The starting design is a nanobody set against the cyclin-dependent kinases regulatory subunit, a small protein partner of cell-cycle kinases.

Target: MPSQQIQYSEKYYDDTYEYRHVILPPDIAKLLPKNRLLSEAEWRGLGVQQSRGWVHYAIHRPEPNILLFRRPKQTDTQQTQNNIVSKQQQSQEQRPVDVLP

Starting design: QVQLVESGGGSVQAGGSLRLSCAASGSTGGIVLMGWFRQAPGKEREGVAALSVDYGIAYYADSVKGRFTVSLDNAKNTVYLQMNSLKPEDTALYYCAALKNIGGDPDEPYNYKYWGQGTQVTVSA

Predicted starting complex, target first:
């Protein structure tokens, strides 16, 4: 019997993106849209749960039930967060936590 | 656990209609997808139609588009399959299935698919 679970790969990386693939049970292959990428609502509706930012970017043609995902790498998180929060504090968002530079 | 009970199967002549029902009971919180699969003798089980619980998106095999409609009554935890314009090749054992997301790693949630016992649909020429 094919796996009854949605399986999530480990993440892998290039210089720009992080990647993963998600393996749907093979018996649902006929339910997938033919030769097009899924929207976020569509792949979430099939039960895939992962954080925001993931994009279904390619079709794995030998096994279409394997969904190929990528998203931009998270870099400079501490410095970027500090800069964003500083701008938002200037926009009058009154917070008890004043940890910004 | 989730228990799934199908009903509505039977015999019908080509061109006829049947309506399948599948009631879910037990620990039904976390079900994200409910739908129908079928298996004819000598063939592998294949997806027929499914409905996402949260997004309301219906998914259909090409062979049934325009003839079958999947729907859900959330108050009764019941998914339906309306089968119109039935053909002999639709003859199969029809199974209800529900996909439930279960806890685990926040980036790798576990899920589990539950199956009903199946209900026979026979379409005569």
């Amino acid at each position: 019997m094919p796996s009854q679970q949605i399986q999530y790969s480990e993440k892998y990386y290039d210089d720009t993106y992080e990647y993963r693939h998600v393996i749907l049970p093979p018996d649902i292959a006929k339910l997938l849209p033919k030769n097009r990428l899924l929207s976020e609502a569509e792949w979430r509706g099939l039960g895939v749960q992962q954080s925001r930012g993931w994009v279904h970017y390619a079709i794995h043609r030998p096994e279409p039930n394997i969904l190929l995902f990528r998203r931009p790498k998270q870099t400079d998180t501490q410095q970027t967060q500090n800069n964003i929060v500083s701008k938002q504090q200037q926009s009058q968002e009154q917070r008890p936590v004043d940890v910004l530079p | 656990q989730v228990q799934l009970v199908e009903s509505g199967g039977g015999s019908v002549q080509a061109g006829g209609s049947l309506r399948l029902s599948c009631a879910a009971s037990g620990s039904t919180g976390g079900i994200v997808l409910m739908g129908w699969f079928r298996q004819a003798p000598g063939k592998e089980r294949e997806g027929v139609a499914a409905l996402s619980v949260d997004y309301g998106i219906a998914y259909y095999a090409d062979s049934v588009k325009g003839r079958f409609t999947v729907s859900l009554d959330n108050a009764k935890n019941t998914v339906y399959l309306q089968m119109n314009s039935l053909k002999p090749e639709d003859t199969a054992l029809y199974y209800c299935a529900a996909l439930k997301n279960i806890g685990g790693d926040p980036d790798e949630p576990y899920n589990y698919k539950y199956w009903g016992q199946g209900t026979q649909v026979t379409v005569s020429a």

Every complex here is a model and every binding outcome a prediction, with nothing measured. Numbering runs sequentially along each chain, without an antibody scheme.

The binder's CDR1 and CDR2 cover a helix spanning target residues Ala41 to Leu46. Its framework meets a second helix, with Phe37 against the target's Asp27 and Ile28, and Arg45 salt-bridged to Asp27. CDR3 reaches the target's N-terminal stretch, Arg20 and Gln49. Mutations are always in the binder, and the residues they touch are the target's. Each design is compared with the template, the best so far.

Tyr55 rests on the target's Ala41, Arg44 and Gly45, while Leu99 grazes Ile6, Leu46 and Gly47. What does Y55V+L99S do?

Prediction: Affinity falls sharply, and no reliable pose emerges. Both side chains shrink, so lost nonpolar coverage is a plausible cause.

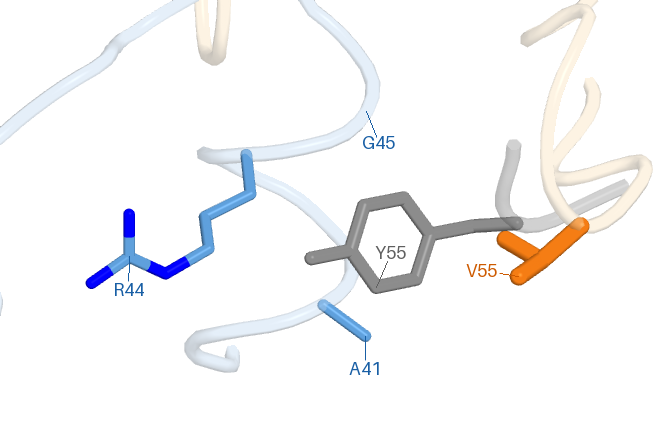
Y55V beside target Ala41, Arg44 and Gly45, with the old side chain gray, the new one orange and the target blue. Only one of the repeated predictions is pictured each time, with dashes for its possible hydrogen bonds; some don't hold up in repeat predictions, and the text doesn't count them.

Leu33 leans on the target's Leu46, Tyr55 covers the same helix, and Asn101 hydrogen-bonds to Gln49. How does L33W+Y55F+N101S fare?

Prediction: The calculation strongly disfavors it and cannot place the binder confidently. Tryptophan may crowd Leu46, but the lost hydroxyl at 55 or amide at 101 could also matter.

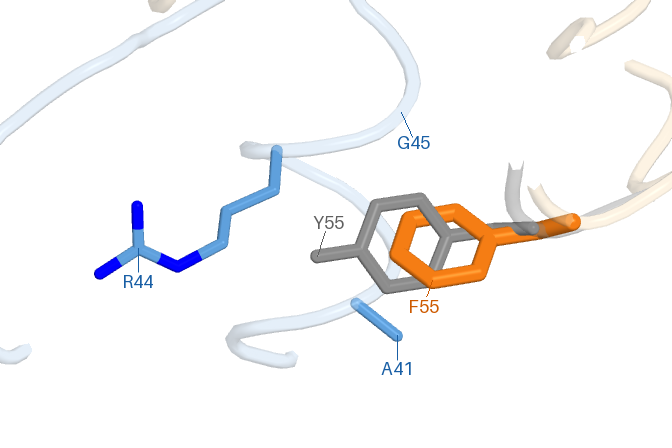
Y55F beside target Ala41, Arg44 and Gly45.

In CDR3, Asn101 bonds to the target's Gln49, Pro109 sits against Tyr8 and Gln49, and Tyr112 has no steady partner. What follows from N101L+P109L+Y112T?

Prediction: The set is predicted to be very damaging, leaving the pose uncertain. Proline restrains a backbone, so replacing it may loosen the loop.

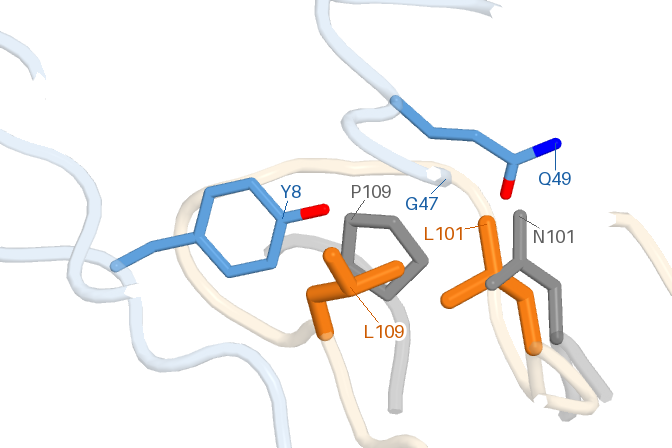
P109L and N101L near target Tyr8, Gly47 and Gln49.

Ser52 lies against the target's Gly45, and Leu99 is at the edge of contact. What if both become valine, in S52V+L99V?

Prediction: Predicted affinity drops steeply, with no dependable pose. A helical glycine lets a partner approach closely, and a branched side chain at 52 may not fit.

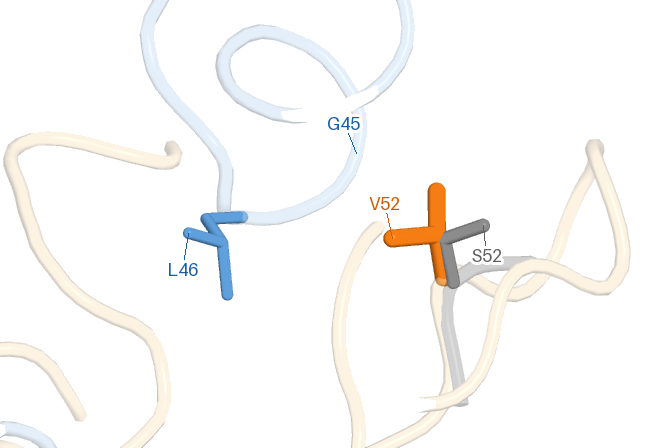
S52V beside target Gly45 and Leu46.

Y55M+P109L replaces the ring over the target's Ala41, Arg44 and Gly45, and the ring against Tyr8 and Gln49. What is the effect?

Prediction: It is predicted to diminish binding greatly, and docking is unresolved. Flexible chains may be poor substitutes for rigid shapes, though neither mutation is tested alone.

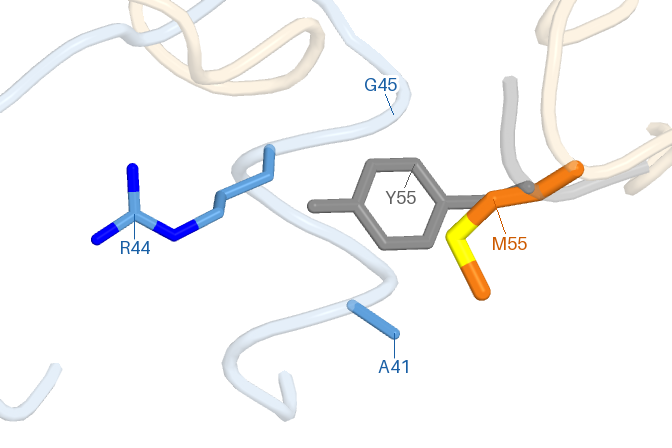
Y55M beside target Ala41, Arg44 and Gly45.

Tyr59 contacts the target's Leu31, Gly45 and Leu46 and hydrogen-bonds to the Glu42 backbone. Leu33 also touches Leu46, and Tyr110 brushes Gln5. Where does L33A+Y59N+Y110H lead?

Prediction: It is heavily disfavored by the calculation, which finds no convincing pose. Alanine and asparagine probably leave Leu46 poorly covered.

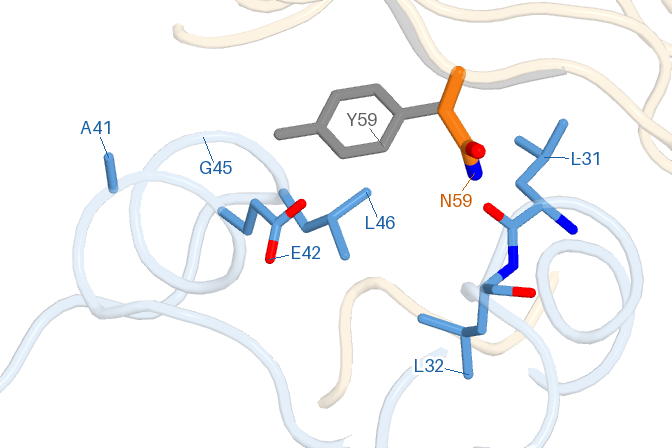
Y59N near target Leu31, Glu42, Gly45 and Leu46.

Asp107 hydrogen-bonds through its backbone to the target's Arg20, while Leu99 and Tyr110 make only glancing contact. What comes of L99I+D107H+Y110I?

Prediction: Expected affinity plunges, and the binder finds no clear position. Removing an acid near arginine may hurt, as may β-branched residues that alter the loop.

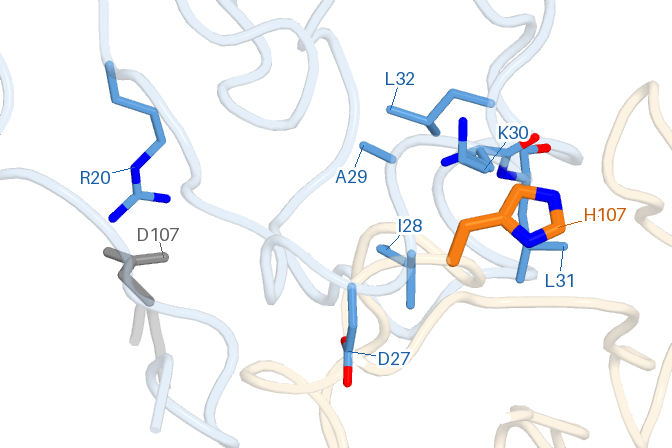
D107H, overlaid on the template's pose, with target Arg20 and Asp27 to Leu32.

Lys113 forms a salt bridge with the target's Asp27, whereas Val53 and Asp105 have no lasting contacts. How does V53T+D105Y+K113Y compare?

Prediction: It is predicted to boost binding and becomes the template. Tyr113 lies against the target's Gln4 and Pro25, with a backbone-to-backbone hydrogen bond to Gln4. Elsewhere, Tyr59 gains a bond to the Leu46 backbone, and Asp107 a salt bridge to Arg20. An aromatic ring on proline may outweigh the lost charge pair. Thr53 and Tyr105 make no steady contact, but could contribute indirectly.

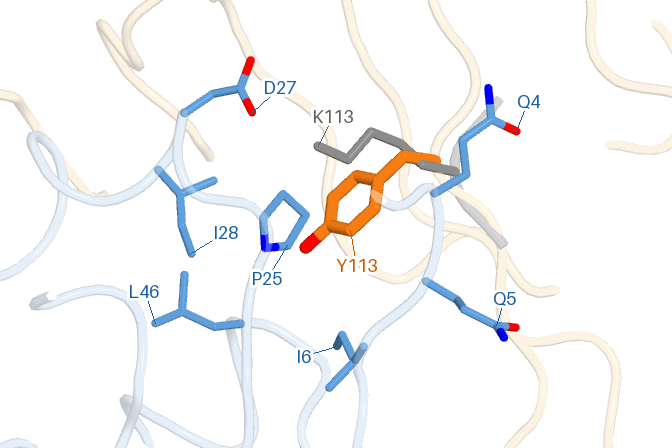
K113Y among target Gln4, Pro25 and Asp27.

Asp107 now pairs with the target's Arg20, touches Gln50 and bonds to the Ser51 backbone. Asn101 only skims Gln49, and Gly104 is free. What does N101P+G104D+D107E bring?

Prediction: Predicted affinity falls a long way. Pro101 and Tyr105 meet Gln49, but Glu107 and Asp104 hold nothing steadily, and Tyr59 loses its bond to Leu46. Adding a proline while removing a glycine may bend the loop away from Arg20.

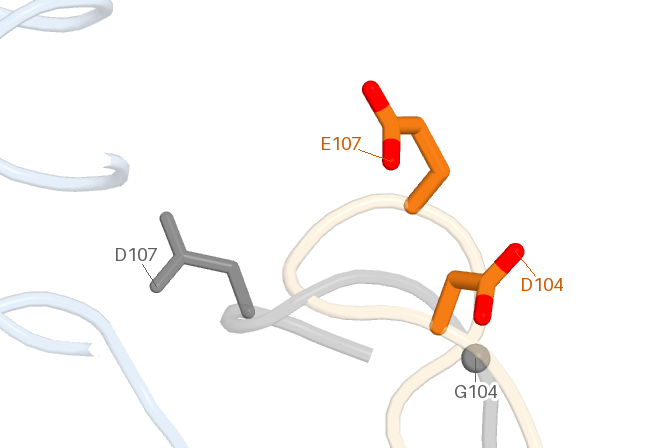
D107E and G104D, with no target residue close enough to draw.

Val32 grazes the target's Gly45 and Gly47, Asn101 grazes Gln49, and Tyr110 grazes Gln5. What happens with V32I+N101P+Y110R?

Prediction: The trio is predicted to be tolerated, with no clear gain, and the template stays. The pose shifts, and the new side chains remain peripheral. Asn111 gains hydrogen bonds to the target's Gln5 and Gln49, while the Tyr59–Leu46 bond, Asp107–Arg20 bridge and Tyr113–Pro25 contact disappear. Gains and losses seem to cancel.

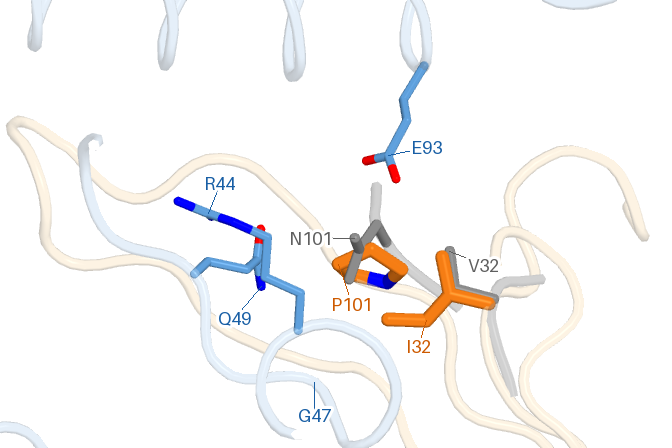
V32I and N101P near target Arg44, Gly47 and Gln49.

Y55V+L99I+D107L alters the tyrosine on the target's helix, the lightly touching Leu99 and the acid paired with Arg20. What is the result?

Prediction: The calculation ranks it far below the template and gives no trustworthy pose. Leucine cannot form the salt bridge, and valine probably covers less of the helix.

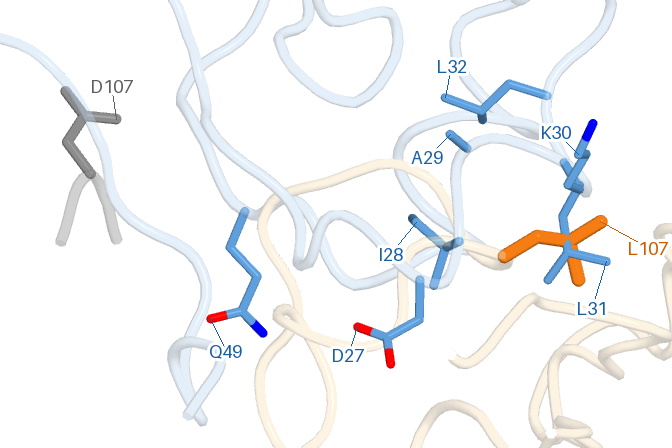
D107L, overlaid on the template's pose, with target Asp27 to Leu32 and Gln49.

Asp107 engages the target's Arg20, Gln50 and Ser51, and Tyr112 just reaches Gln4. How does D107E+Y112R perform?

Prediction: Affinity rises, and both mutations enter the template. Glu107 rests on Gln50 and Ser51, while Arg112 has no steady contact. Glu108 gains contact with the target's Tyr8 and a backbone-to-backbone bond with Gln49, as Pro109 leaves Tyr8. The loop appears to reseat favorably. D107E also appeared in a much poorer design, so its value may depend on its companions.

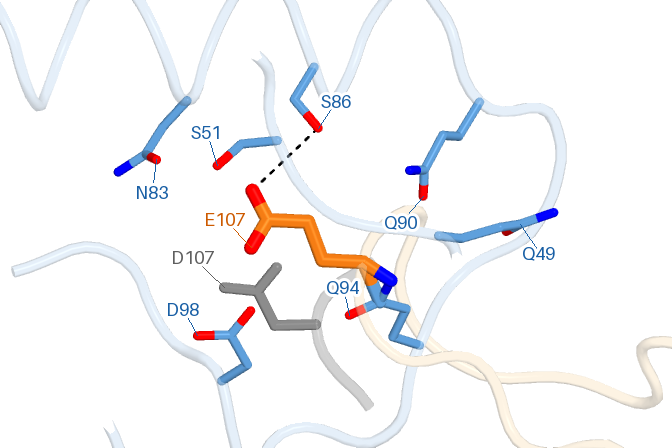
D107E near target Gln49 and Ser51.

Neither Gly104 nor Tyr110 touches the target steadily in this template. What does charging them with G104D+Y110R do?

Prediction: Binding is essentially unchanged, and the template stands. Asp104 stays free and Arg110 skims the target's Gln49. Pro109 regains Tyr8 as Glu108 loses it, and Glu107 leaves Gln50 and Ser51. Both positions are probably exposed enough to accept a charge.

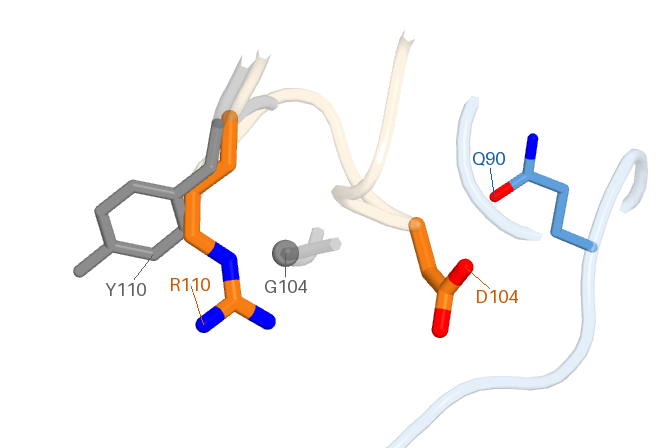
G104D and Y110R with target Gln90.

With Asn101 brushing the target's Gln49 and Gly104 out of contact, how does N101P+G104D turn out?

Prediction: It is predicted to diminish binding. The new residues add no contact, but the pose moves. Tyr59 trades the target's Gly45 for Leu31 and Glu107 leaves Gln50 and Ser51, although Pro109 and Tyr110 pick up Tyr8 and Gln5. Since G104D was tolerated alongside Y110R, the proline is the likelier cause.

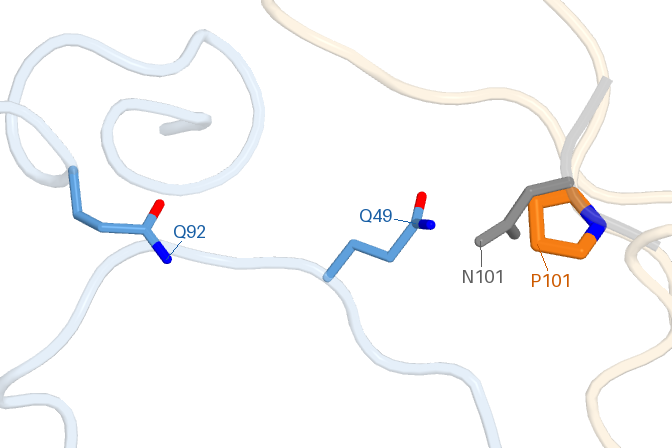
N101P near target Gln49 and Gln92.

N101P+Y110R changes the same lightly touching Asn101 together with the unengaged Tyr110. What should we expect?

Prediction: This pair is strongly disfavored by the calculation. Pro101 meets the target's Gln49 and Arg110 grazes it, but the pose shifts, with Tyr105 and Pro109 touching Leu100 in the target's tail. Tyr59 loses Gly45, and Glu107 loses Gln50 and Ser51. Proline may distort this loop, although the earlier template tolerated the same pair with V32I.

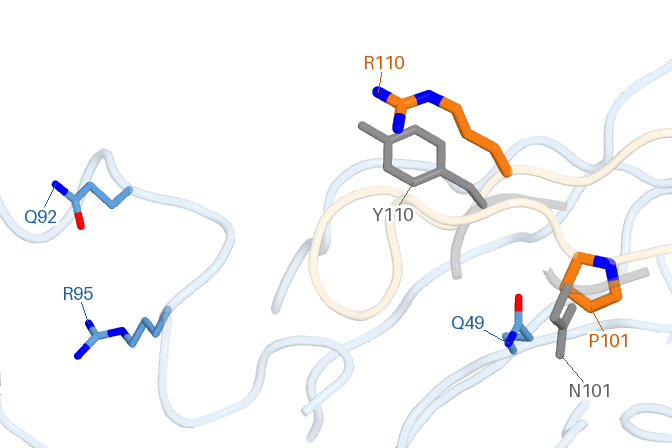
N101P and Y110R near target Gln49, Gln92 and Arg95.

Ser52 touches the target's Gly45, Asn101 skims Gln49, and Glu107 lies on Gln50 and Ser51. Where does S52T+N101M+E107D land?

Prediction: Affinity falls drastically, with no credible pose. Threonine branches like valine, again suggesting little room at 52, though the other mutations may share responsibility.

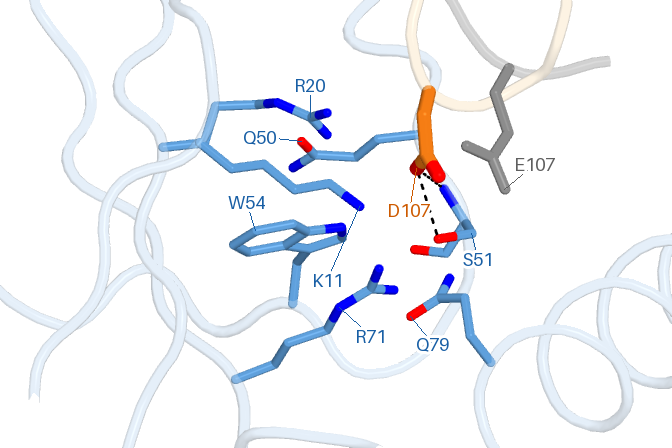
E107D near target Arg20, Gln50 and Ser51.

Asn101 lightly touches the target's Gln49, while Gly103 and Tyr105 have no steady partners. What about N101G+G103P+Y105D?

Prediction: The set is predicted to be damaging. None of the new residues gains a contact. Glu107 takes over the salt bridge to the target's Arg20 from Glu108 but leaves Ser51, Glu108 loses Tyr8, and Asn111 bonds to Gln49. Relocating the loop's flexibility may unseat Glu108.

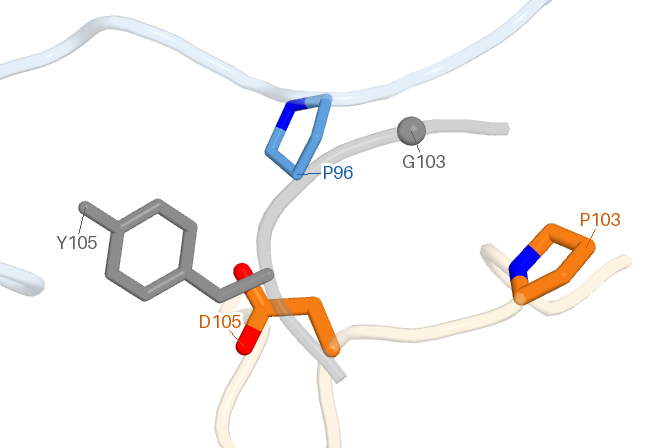
Y105D and G103P with target Pro96.

Asn101 and Pro106 both graze the target's Gln49, and Tyr105 has no lasting contact. What does N101L+Y105D+P106R do?

Prediction: It is predicted to be advantageous and becomes the template. Arg106 and Gly104 both hydrogen-bond to Gln49 through their backbones, while Leu101 and Asp105 touch the target only lightly. Replacing proline frees a backbone NH and relaxes the loop, which may matter more than arginine's charge. N101L and Y105D each appeared in poorer designs, so P106R is a plausible but unisolated contributor.

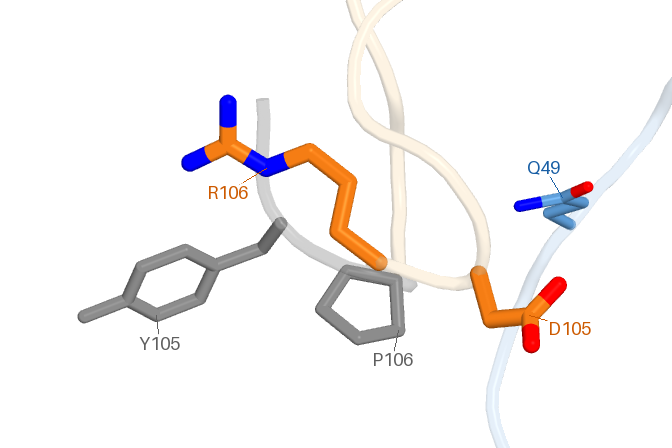
Y105D and P106R beside target Gln49.

This design is the best overall, with a confidently modeled interface and predicted binding far above the start. It carries V53T+N101L+P106R+D107E+Y112R+K113Y, with position 105 back to aspartate.

Final design: QVQLVESGGGSVQAGGSLRLSCAASGSTGGIVLMGWFRQAPGKEREGVAALSTDYGIAYYADSVKGRFTVSLDNAKNTVYLQMNSLKPEDTALYYCAALKLIGGDREEPYNRYYWGQGTQVTVSA

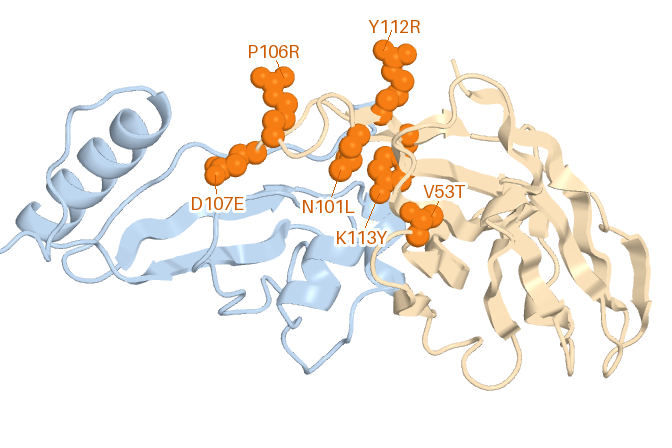
The final complex, with the target pale blue, the binder pale orange and side chains that differ from the start as orange spheres.

What does this target want from a binder? On its Ala41 to Leu46 helix, the predictions favor the original cover: Leu33, a small Ser52, Ile57, and tyrosines at 55 and 59. Framework Phe37 and Arg45 supply a ring for the target's Ile28 and a positive charge for its Asp27.

In CDR3, they favor a backbone able to hydrogen-bond with the target's Gln49 at binder positions 104, 106 and 108. Glu107 lies on the target's Gln50 and Ser51, and Glu108 supplies an acid for Arg20 while touching Tyr8. Asn111 bonds to the target's Gln5 and Ile6, and the aromatic Tyr113 covers Gln4 and Pro25.

The predictions disfavor branching at 52, removing the acid at 107, and replacing Leu33, Tyr55, Tyr59, Leu99 or Pro109. Proline at 101 is usually disfavored too. Because every design combines mutations, these are warnings from combinations, and no single position is proved essential.